User: The target is the negative regulator GrlR from Enterobacterales.

Target sequence: MKDGLYHVHFKSNQQDFGAGVVTVRQGKVNGGDFGYFYQGDISEDAALLKVTRFNDQVTSVFGPVKEFMLDLKVKPVMGYHILDGHIQGRPDMQIQIHTRLLSDLV

Starting binder sequence: NNAEEARRLFRRLLREAAEASLEYGDDSPEYRRAARVFRENYDFYKENMSTRELREISFDVLEEAARESDQ

Computed backbone of the complex, before any changes:
Amino acid sequence: MKDGLYHVHFKSNQQDFGAGVVTVRQGKVNGGDFGYFYQGDISEDAALLKVTRFNDQVTSVFGPVKEFMLDLKVKPVMGYHILDGHIQGRPDMQIQIHTRLLSDLV
Amino acid sequence: NNAEEARRLFRRLLREAAEASLEYGDDSPEYRRAARVFRENYDFYKENMSTRELREISFDVLEEAARESDQ
């Protein structure tokens, strides 16, 4: 996945989470949305992301958990990247992330 | 009706393009053919589907195709 500024849309088997923006720079992911921020590593075929809730006004479908890890596979398809996997330690809690390049980084 | 037909065609042709993209890559003749067939019907989708439907169905189809390609 090349360096850039990306729109990300999160979906789970429980419900749709919403959307945010991340930077990808040399395999490092940093970004967030209204309620969460995300930090981690991404390669051509895998990603490991830490998701942290910073806004107590946001209700999590995962209960009181404020921080969790996503273990994801990366698939390029039709010019998008689909990240597909689960919450680490909770394979029943599946997560998908749709990513779309917005711009180069400055 | 045309809306139902457009949704079925959109799903089918998008899925075929996504599978070709995953299997053969976006530079392949297989993908280029599937993508052309999908795009040739774009006016039909737009005339009969909302922007929200196009986005939501696209997400579902691409997710399903990507997940199944890992098997």
């Amino acid at each position: 996945m090349k360096d850039g500024l990306y729109h990300v849309h999160f979906k789970s088997n429980q419900q749709d989470f919403g959307a945010g923006v991340v930077t990808v720079r040399q395999g490092k992911v940093n970004g967030g949305d209204f309620g969460y921020f995300y930090q981690g590593d991404i390669s051509e075929d895998a990603a490991l992301l830490k998701v942290t809730r910073f806004n107590d006004q946001v209700t999590s479908v995962f209960g009181p958990v404020k921080e969790f890890m996503l273990d994801l596979k990366v698939k390029p398809v039709m010019g998008y990247h689909i990240l597909d996997g689960h919450i680490q330690g909770r394979p029943d809690m599946q997560i998908q992330i749709h990513t779309r390049l917005l711009s180069d980084l400055v | 009706n045309n809306a139902e037909e457009a949704r079925r065609l959109f799903r089918r042709l998008l899925r075929e393009a996504a599978e070709a993209s995953l299997e053969y890559g976006d530079d392949s003749p297989e993908y280029r053919r599937a993508a052309r067939v999908f795009r040739e019907n774009y006016d039909f989708y737009k005339e009969n589907m909302s922007t929200r439907e196009l986005r939501e169905i696209s997400f579902d189809v691409l997710e399903e195709a990507a997940r199944e390609s890992d098997q």

Advisor: All structures and changes in binding discussed here are computed predictions, not measurements.

User: Would you expect S69H to help this binder engage the target?

Advisor: No, predicted engagement seems unaffected. The binder's S69, in helix 3, only grazes the target's K75, and histidine finds no lasting partner. The binder's D70 now rests against K75, but the starting design remains the current lead.

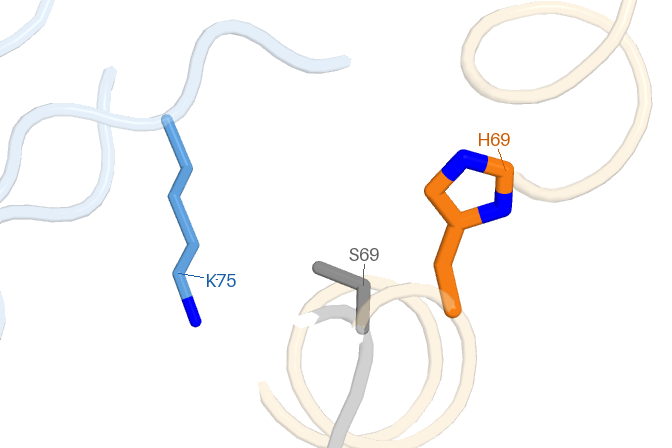
S69H beside the target's K75, with the old side chain gray, the new one orange and target residues blue. Here and below, any dashes link polar atoms that lie close in one sampled model; the text counts only contacts that most of the models share.

User: Quick sanity check on E63N: gain, loss, or wash?

Advisor: A predicted gain. In helix 3, E63 forms a salt bridge with the target's K11 and lies against Q96 and H98. Asparagine gives up the bridge but hydrogen-bonds to Q96, while the binder's F59 gains contact with the target's F10 and K11. Shedding the negative charge may suit this spot. This design becomes the current lead.

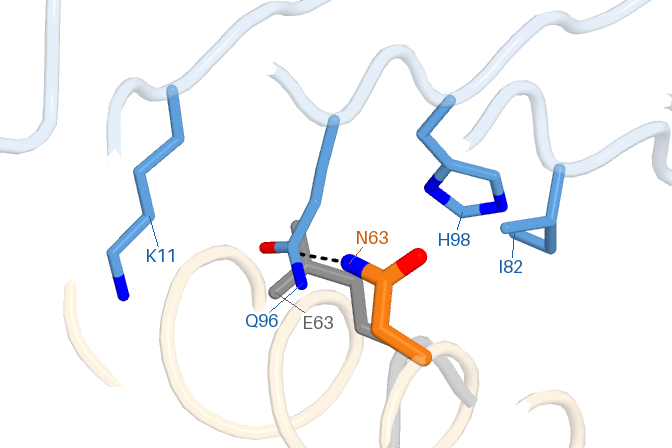
E63N with the target's K11, I82, Q96 and H98.

User: Does F59S/S69D bring about stronger binding than that of the current lead?

Advisor: No, predicted binding roughly matches it, so neither replacement is kept. In helix 3, F59 covers the target's H9 to K11 and Q96 to H98, whereas serine just brushes H98. D69 turns serine's hydrogen bond to the target's K75 into a salt bridge. That might offset the lost packing, or the ring may be dispensable.

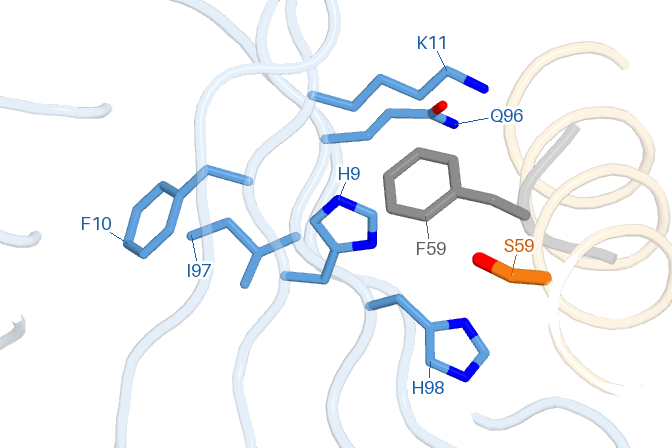
F59S with the target's H9 to K11 and Q96 to H98.

User: If L22K/R55K/F59W/R67M were made, would you predict a stronger or weaker binder?

Advisor: Neither; it is modelled as comparable, and the current lead stays. In helix 1, K22 keeps leucine's contact with the target's V77 but not K75. In helix 3, K55 lets go of the target's H9, and W59 covers much of phenylalanine's patch. M67 trades a salt bridge to D84 and a hydrogen bond to Q94 for packing against K75 and D84. Gains and losses may cancel.

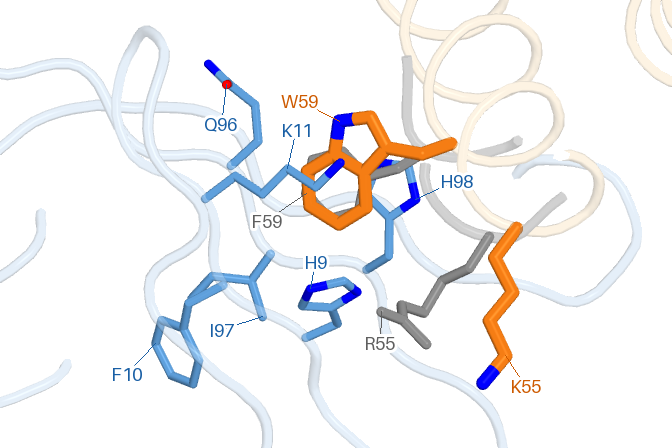
F59W and R55K with the target's H9 to K11 and Q96 to H98.

User: Is L22F/D70P harmful or helpful to the complex with the target?

Advisor: Very harmful, by prediction, so it is dropped. F22 touches the target's K75 and V77 just as leucine does. P70 loses aspartate's salt bridge with K75, and proline may also disturb the end of helix 3. That makes D70P the likelier cause, though neither replacement is tested alone.

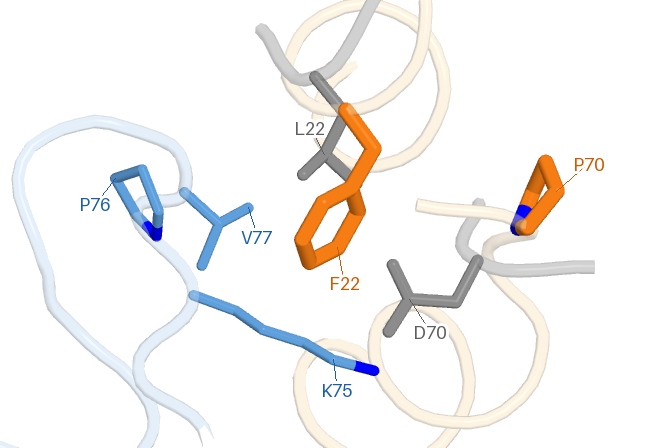
L22F and D70P with the target's K75, P76 and V77.

User: Describe the change in predicted affinity resulting from A17I.

Advisor: Predicted affinity falls steeply, and the current lead stands. A17, in helix 1, nestles against M78 in a target loop. With isoleucine, no reliable binding arrangement emerges. A bulky, branched side chain probably takes up room that the methionine needs.

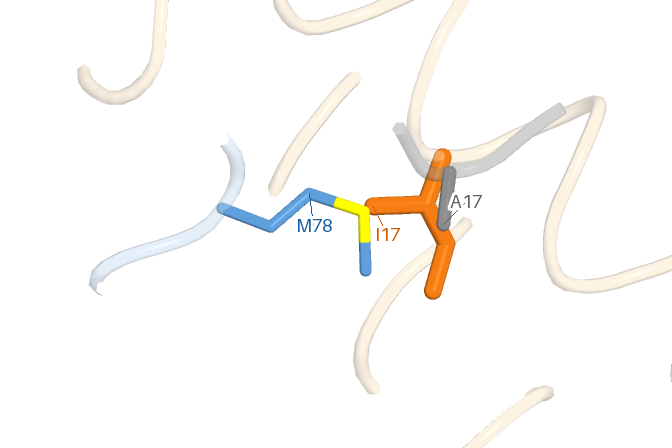
A17I next to the target's M78.

User: Would you expect A18M to help the binder engage the target?

Advisor: No, it should hinder engagement severely, and it is set aside. A18, also in helix 1, only skims the target's V77 and M78. That might look like a gap to fill, but with methionine the binder cannot be placed with confidence, suggesting there is little spare room.

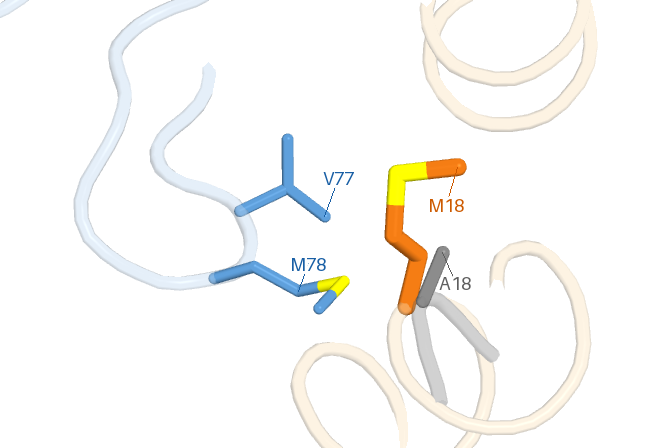
A18M laid onto the earlier design's pose, with the target's V77 and M78.

User: Gain, loss, or wash for A17G/F59Y?

Advisor: A predicted loss, so the current lead holds. Without alanine's methyl group, G17 hardly reaches the target's M78, and glycine tends to loosen a helix. Y59 retains only the target's H9 and H98 from phenylalanine's broad patch. Either replacement could be responsible.

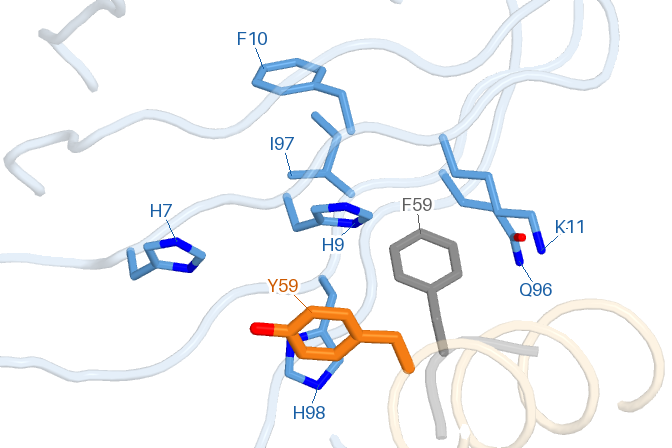
F59Y with target residues including H9, K11, Q96 and H98.

User: Does E56Q/F59H/L62Y/N63D give stronger binding than the current lead?

Advisor: No, predicted binding weakens greatly, and none of these helix 3 replacements is kept. Beforehand, E56 sits near the target's like-charged D16, F59 spans its strands, L62 leans on I82 and H98, and N63 hydrogen-bonds to Q96. The variant has no trustworthy docked structure. Crowding by Y62 or the return of an acid at 63 is plausible, but blame cannot be assigned.

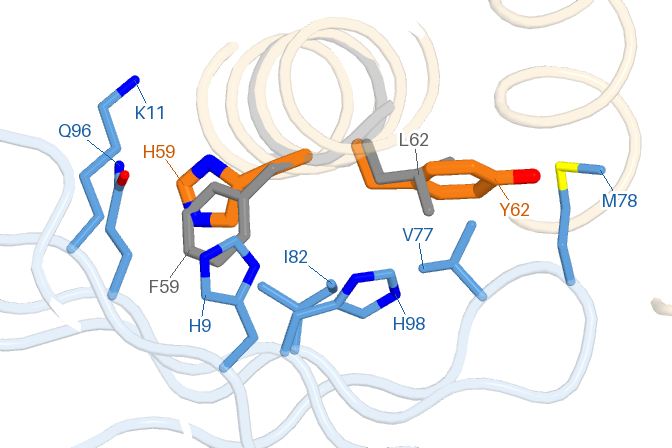
L62Y and F59H laid onto the earlier design's pose, with target residues including H9, M78, I82 and H98.

User: With A18L, would you predict a stronger or weaker binder?

Advisor: Much weaker, so alanine stays. As with methionine, alanine's light touch on the target's V77 and M78 gives way to an uncertain complex. Both larger hydrophobic residues fare badly, which points to size as the problem, either at the interface or within the binder's own fold.

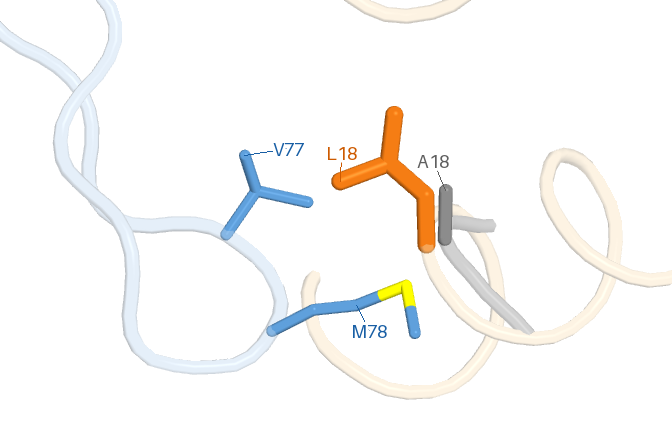
A18L laid onto the earlier design's pose, with the target's V77 and M78.

User: Is S21R harmful or helpful to the complex?

Advisor: It is predicted to be very harmful and is discarded. S21, in helix 1, sits against the target's M78 and hydrogen-bonds to its backbone. With arginine, no convincing bound position is found. A long, charged side chain probably cannot stand in for a small hydroxyl at such close range.

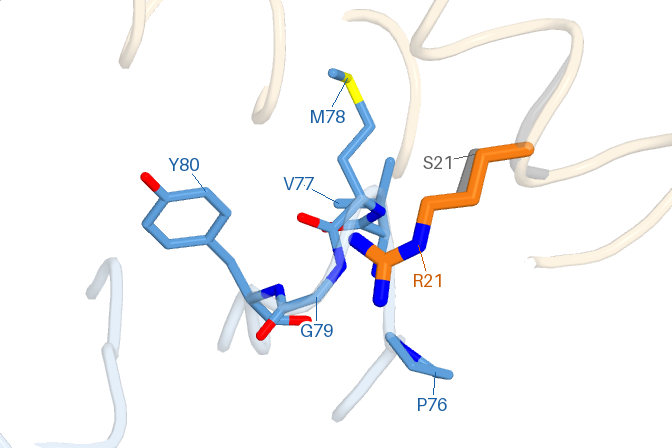
S21R laid onto the earlier design's pose, with the target's P76 to Y80.

User: How does predicted affinity change with D26E?

Advisor: It falls, so aspartate is retained. D26, in the loop after helix 1, hydrogen-bonds to the backbone of the target's G79. Glutamate keeps that bond, adds one to the M78 backbone and touches M78 too. These contacts do not explain the decline, though the longer, more flexible side chain may cost more to hold in place.

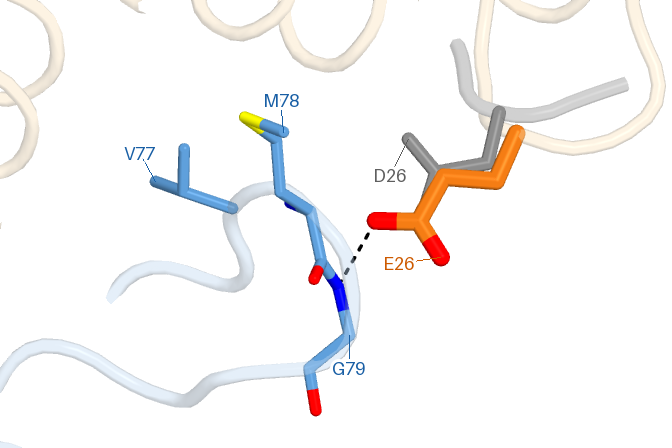
D26E with the target's V77, M78 and G79.

User: Would you expect L62A to help engagement?

Advisor: No, it should hinder engagement badly, and the current lead is unchanged. L62 reaches from helix 3 to the target's I82 and H98. With alanine, the binder's placement becomes doubtful. Trimming the leucine probably leaves a hollow where hydrophobic packing supports the complex.

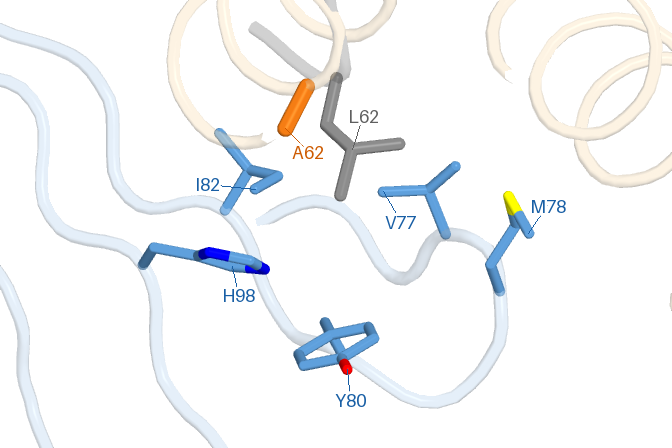
L62A laid onto the earlier design's pose, with target residues including M78, I82 and H98.

User: Quick check on D70E: gain, loss, or wash?

Advisor: A predicted wash, so D70 stays. At the end of helix 3, aspartate pairs with the target's K75, while the longer glutamate pairs with K73. One salt bridge replaces another, suggesting that either acid suits these neighboring lysines.

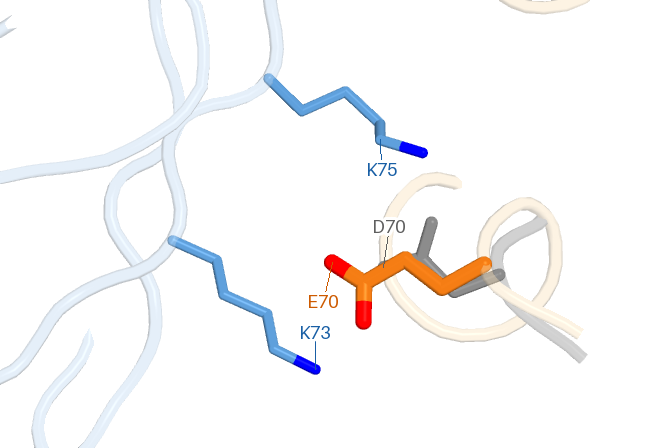
D70E with the target's K73 and K75.

User: Does E56S/N63R bring about stronger binding than the current lead?

Advisor: Yes, stronger binding is predicted, and this becomes the current lead. S56 removes a negative charge near the target's D16 and lightly touches K11. R63 gives up asparagine's hydrogen bond but lies along the target's Q96 and D84, although the binder's D60 loses its salt bridge with K11. Both replacements plausibly suit the nearby target acids, but their contributions cannot be separated.

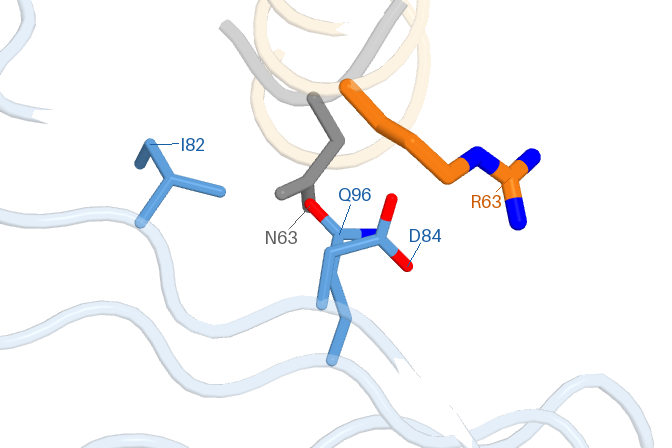
N63R with the target's I82, D84 and Q96.

User: If F59I/L62N were made, would the predicted binder be stronger or weaker?

Advisor: Far weaker, so both are dropped. F59 spreads across target residues including H9, K11 and Q96, L62 meets I82 and H98, and the variant yields no dependable complex. Polar asparagine at 62 is the likelier cause, since alanine there is damaging alone, while an earlier design tolerates losing the ring at 59.

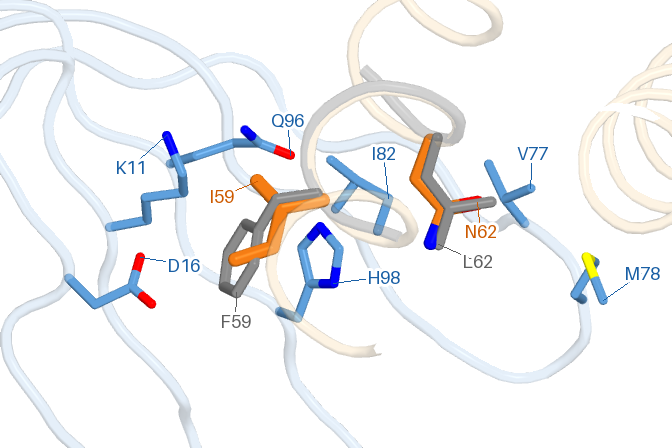
L62N and F59I laid onto the earlier design's pose, with target residues including K11, I82, Q96 and H98.

User: Is E23R/F38Y/R39Y/A66I harmful or helpful to the complex?

Advisor: Helpful, by prediction, making this the current lead. In helix 3, A66 touches only the target's K75, whereas I66 also reaches V77, I82 and D84. In helix 2, where F38 and R39 have no steady partners, Y38 packs against the target's M78 and Y39 grazes it. Position 23, in helix 1, makes no lasting contact either way. The binder's R55 also gains a salt bridge with D16. Added hydrophobic packing may explain the gain, but no single replacement can be credited.

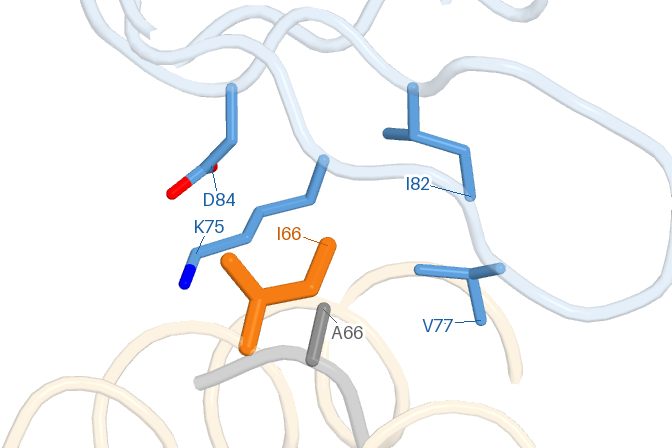
A66I with the target's K75, V77, I82 and D84.

User: Describe the change in predicted affinity from Y31M.

Advisor: Predicted affinity drops sharply, so tyrosine stays. Y31, in helix 2, presses against the target's M78, and with methionine the binding mode is left unresolved. The rigid aromatic ring probably forms a wall around M78 that a flexible chain cannot reproduce.

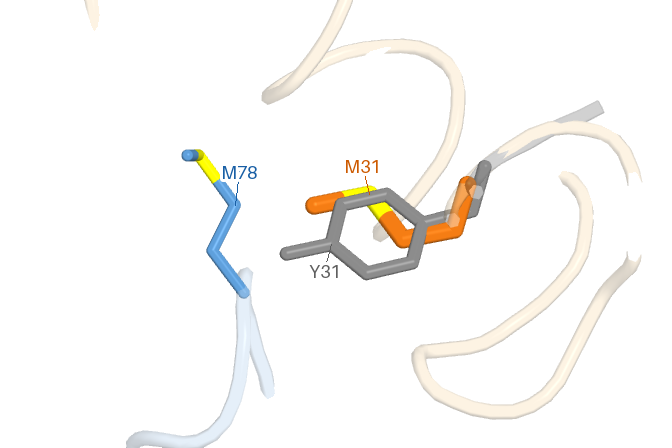
Y31M laid onto the earlier design's pose, with the target's M78.

User: Which design is best overall, and what does this target want from a binder?

Advisor: The best carries E23R/F38Y/R39Y/E56S/E63R/A66I relative to the start. It is predicted to bind far better, with a confidently modelled interface.

Final sequence: NNAEEARRLFRRLLREAAEASLRYGDDSPEYRRAARVYYENYDFYKENMSTRELRSISFDVLREAIRESDQ

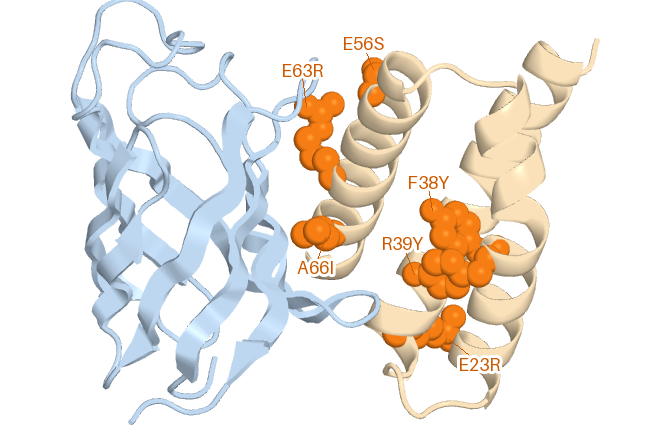
The whole final complex, with the target pale blue, the binder pale orange and side chains that differ from the start as orange spheres.

The predictions favor a snug enclosure for the target's M78, formed by the binder's L14, A17, S21, D26, Y31 and Y38, with L22 against K75 and V77. They favor alanine at 17 and 18, an aromatic ring at 31, and short polar side chains at 21 and 26 that hydrogen-bond to the target loop's backbone.

Along helix 3, they favor leucine at 62, although it is not among the final model's steady contacts, and probably isoleucine at 66 against the target's V77 and I82. F59 packs broadly, but its position appears more forgiving. Charges are best matched to the target, with R55 facing D16, R67 facing D84, and an acid at 70 facing K73 and K75. Position 63 does better with asparagine or, alongside serine at 56, arginine.

The predictions argue against extra bulk at 17, 18 and 21, lengthening D26, shrinking L62 and losing the ring at 31. Less certainly, they also disfavor proline at 70 and acids at 56 or 63.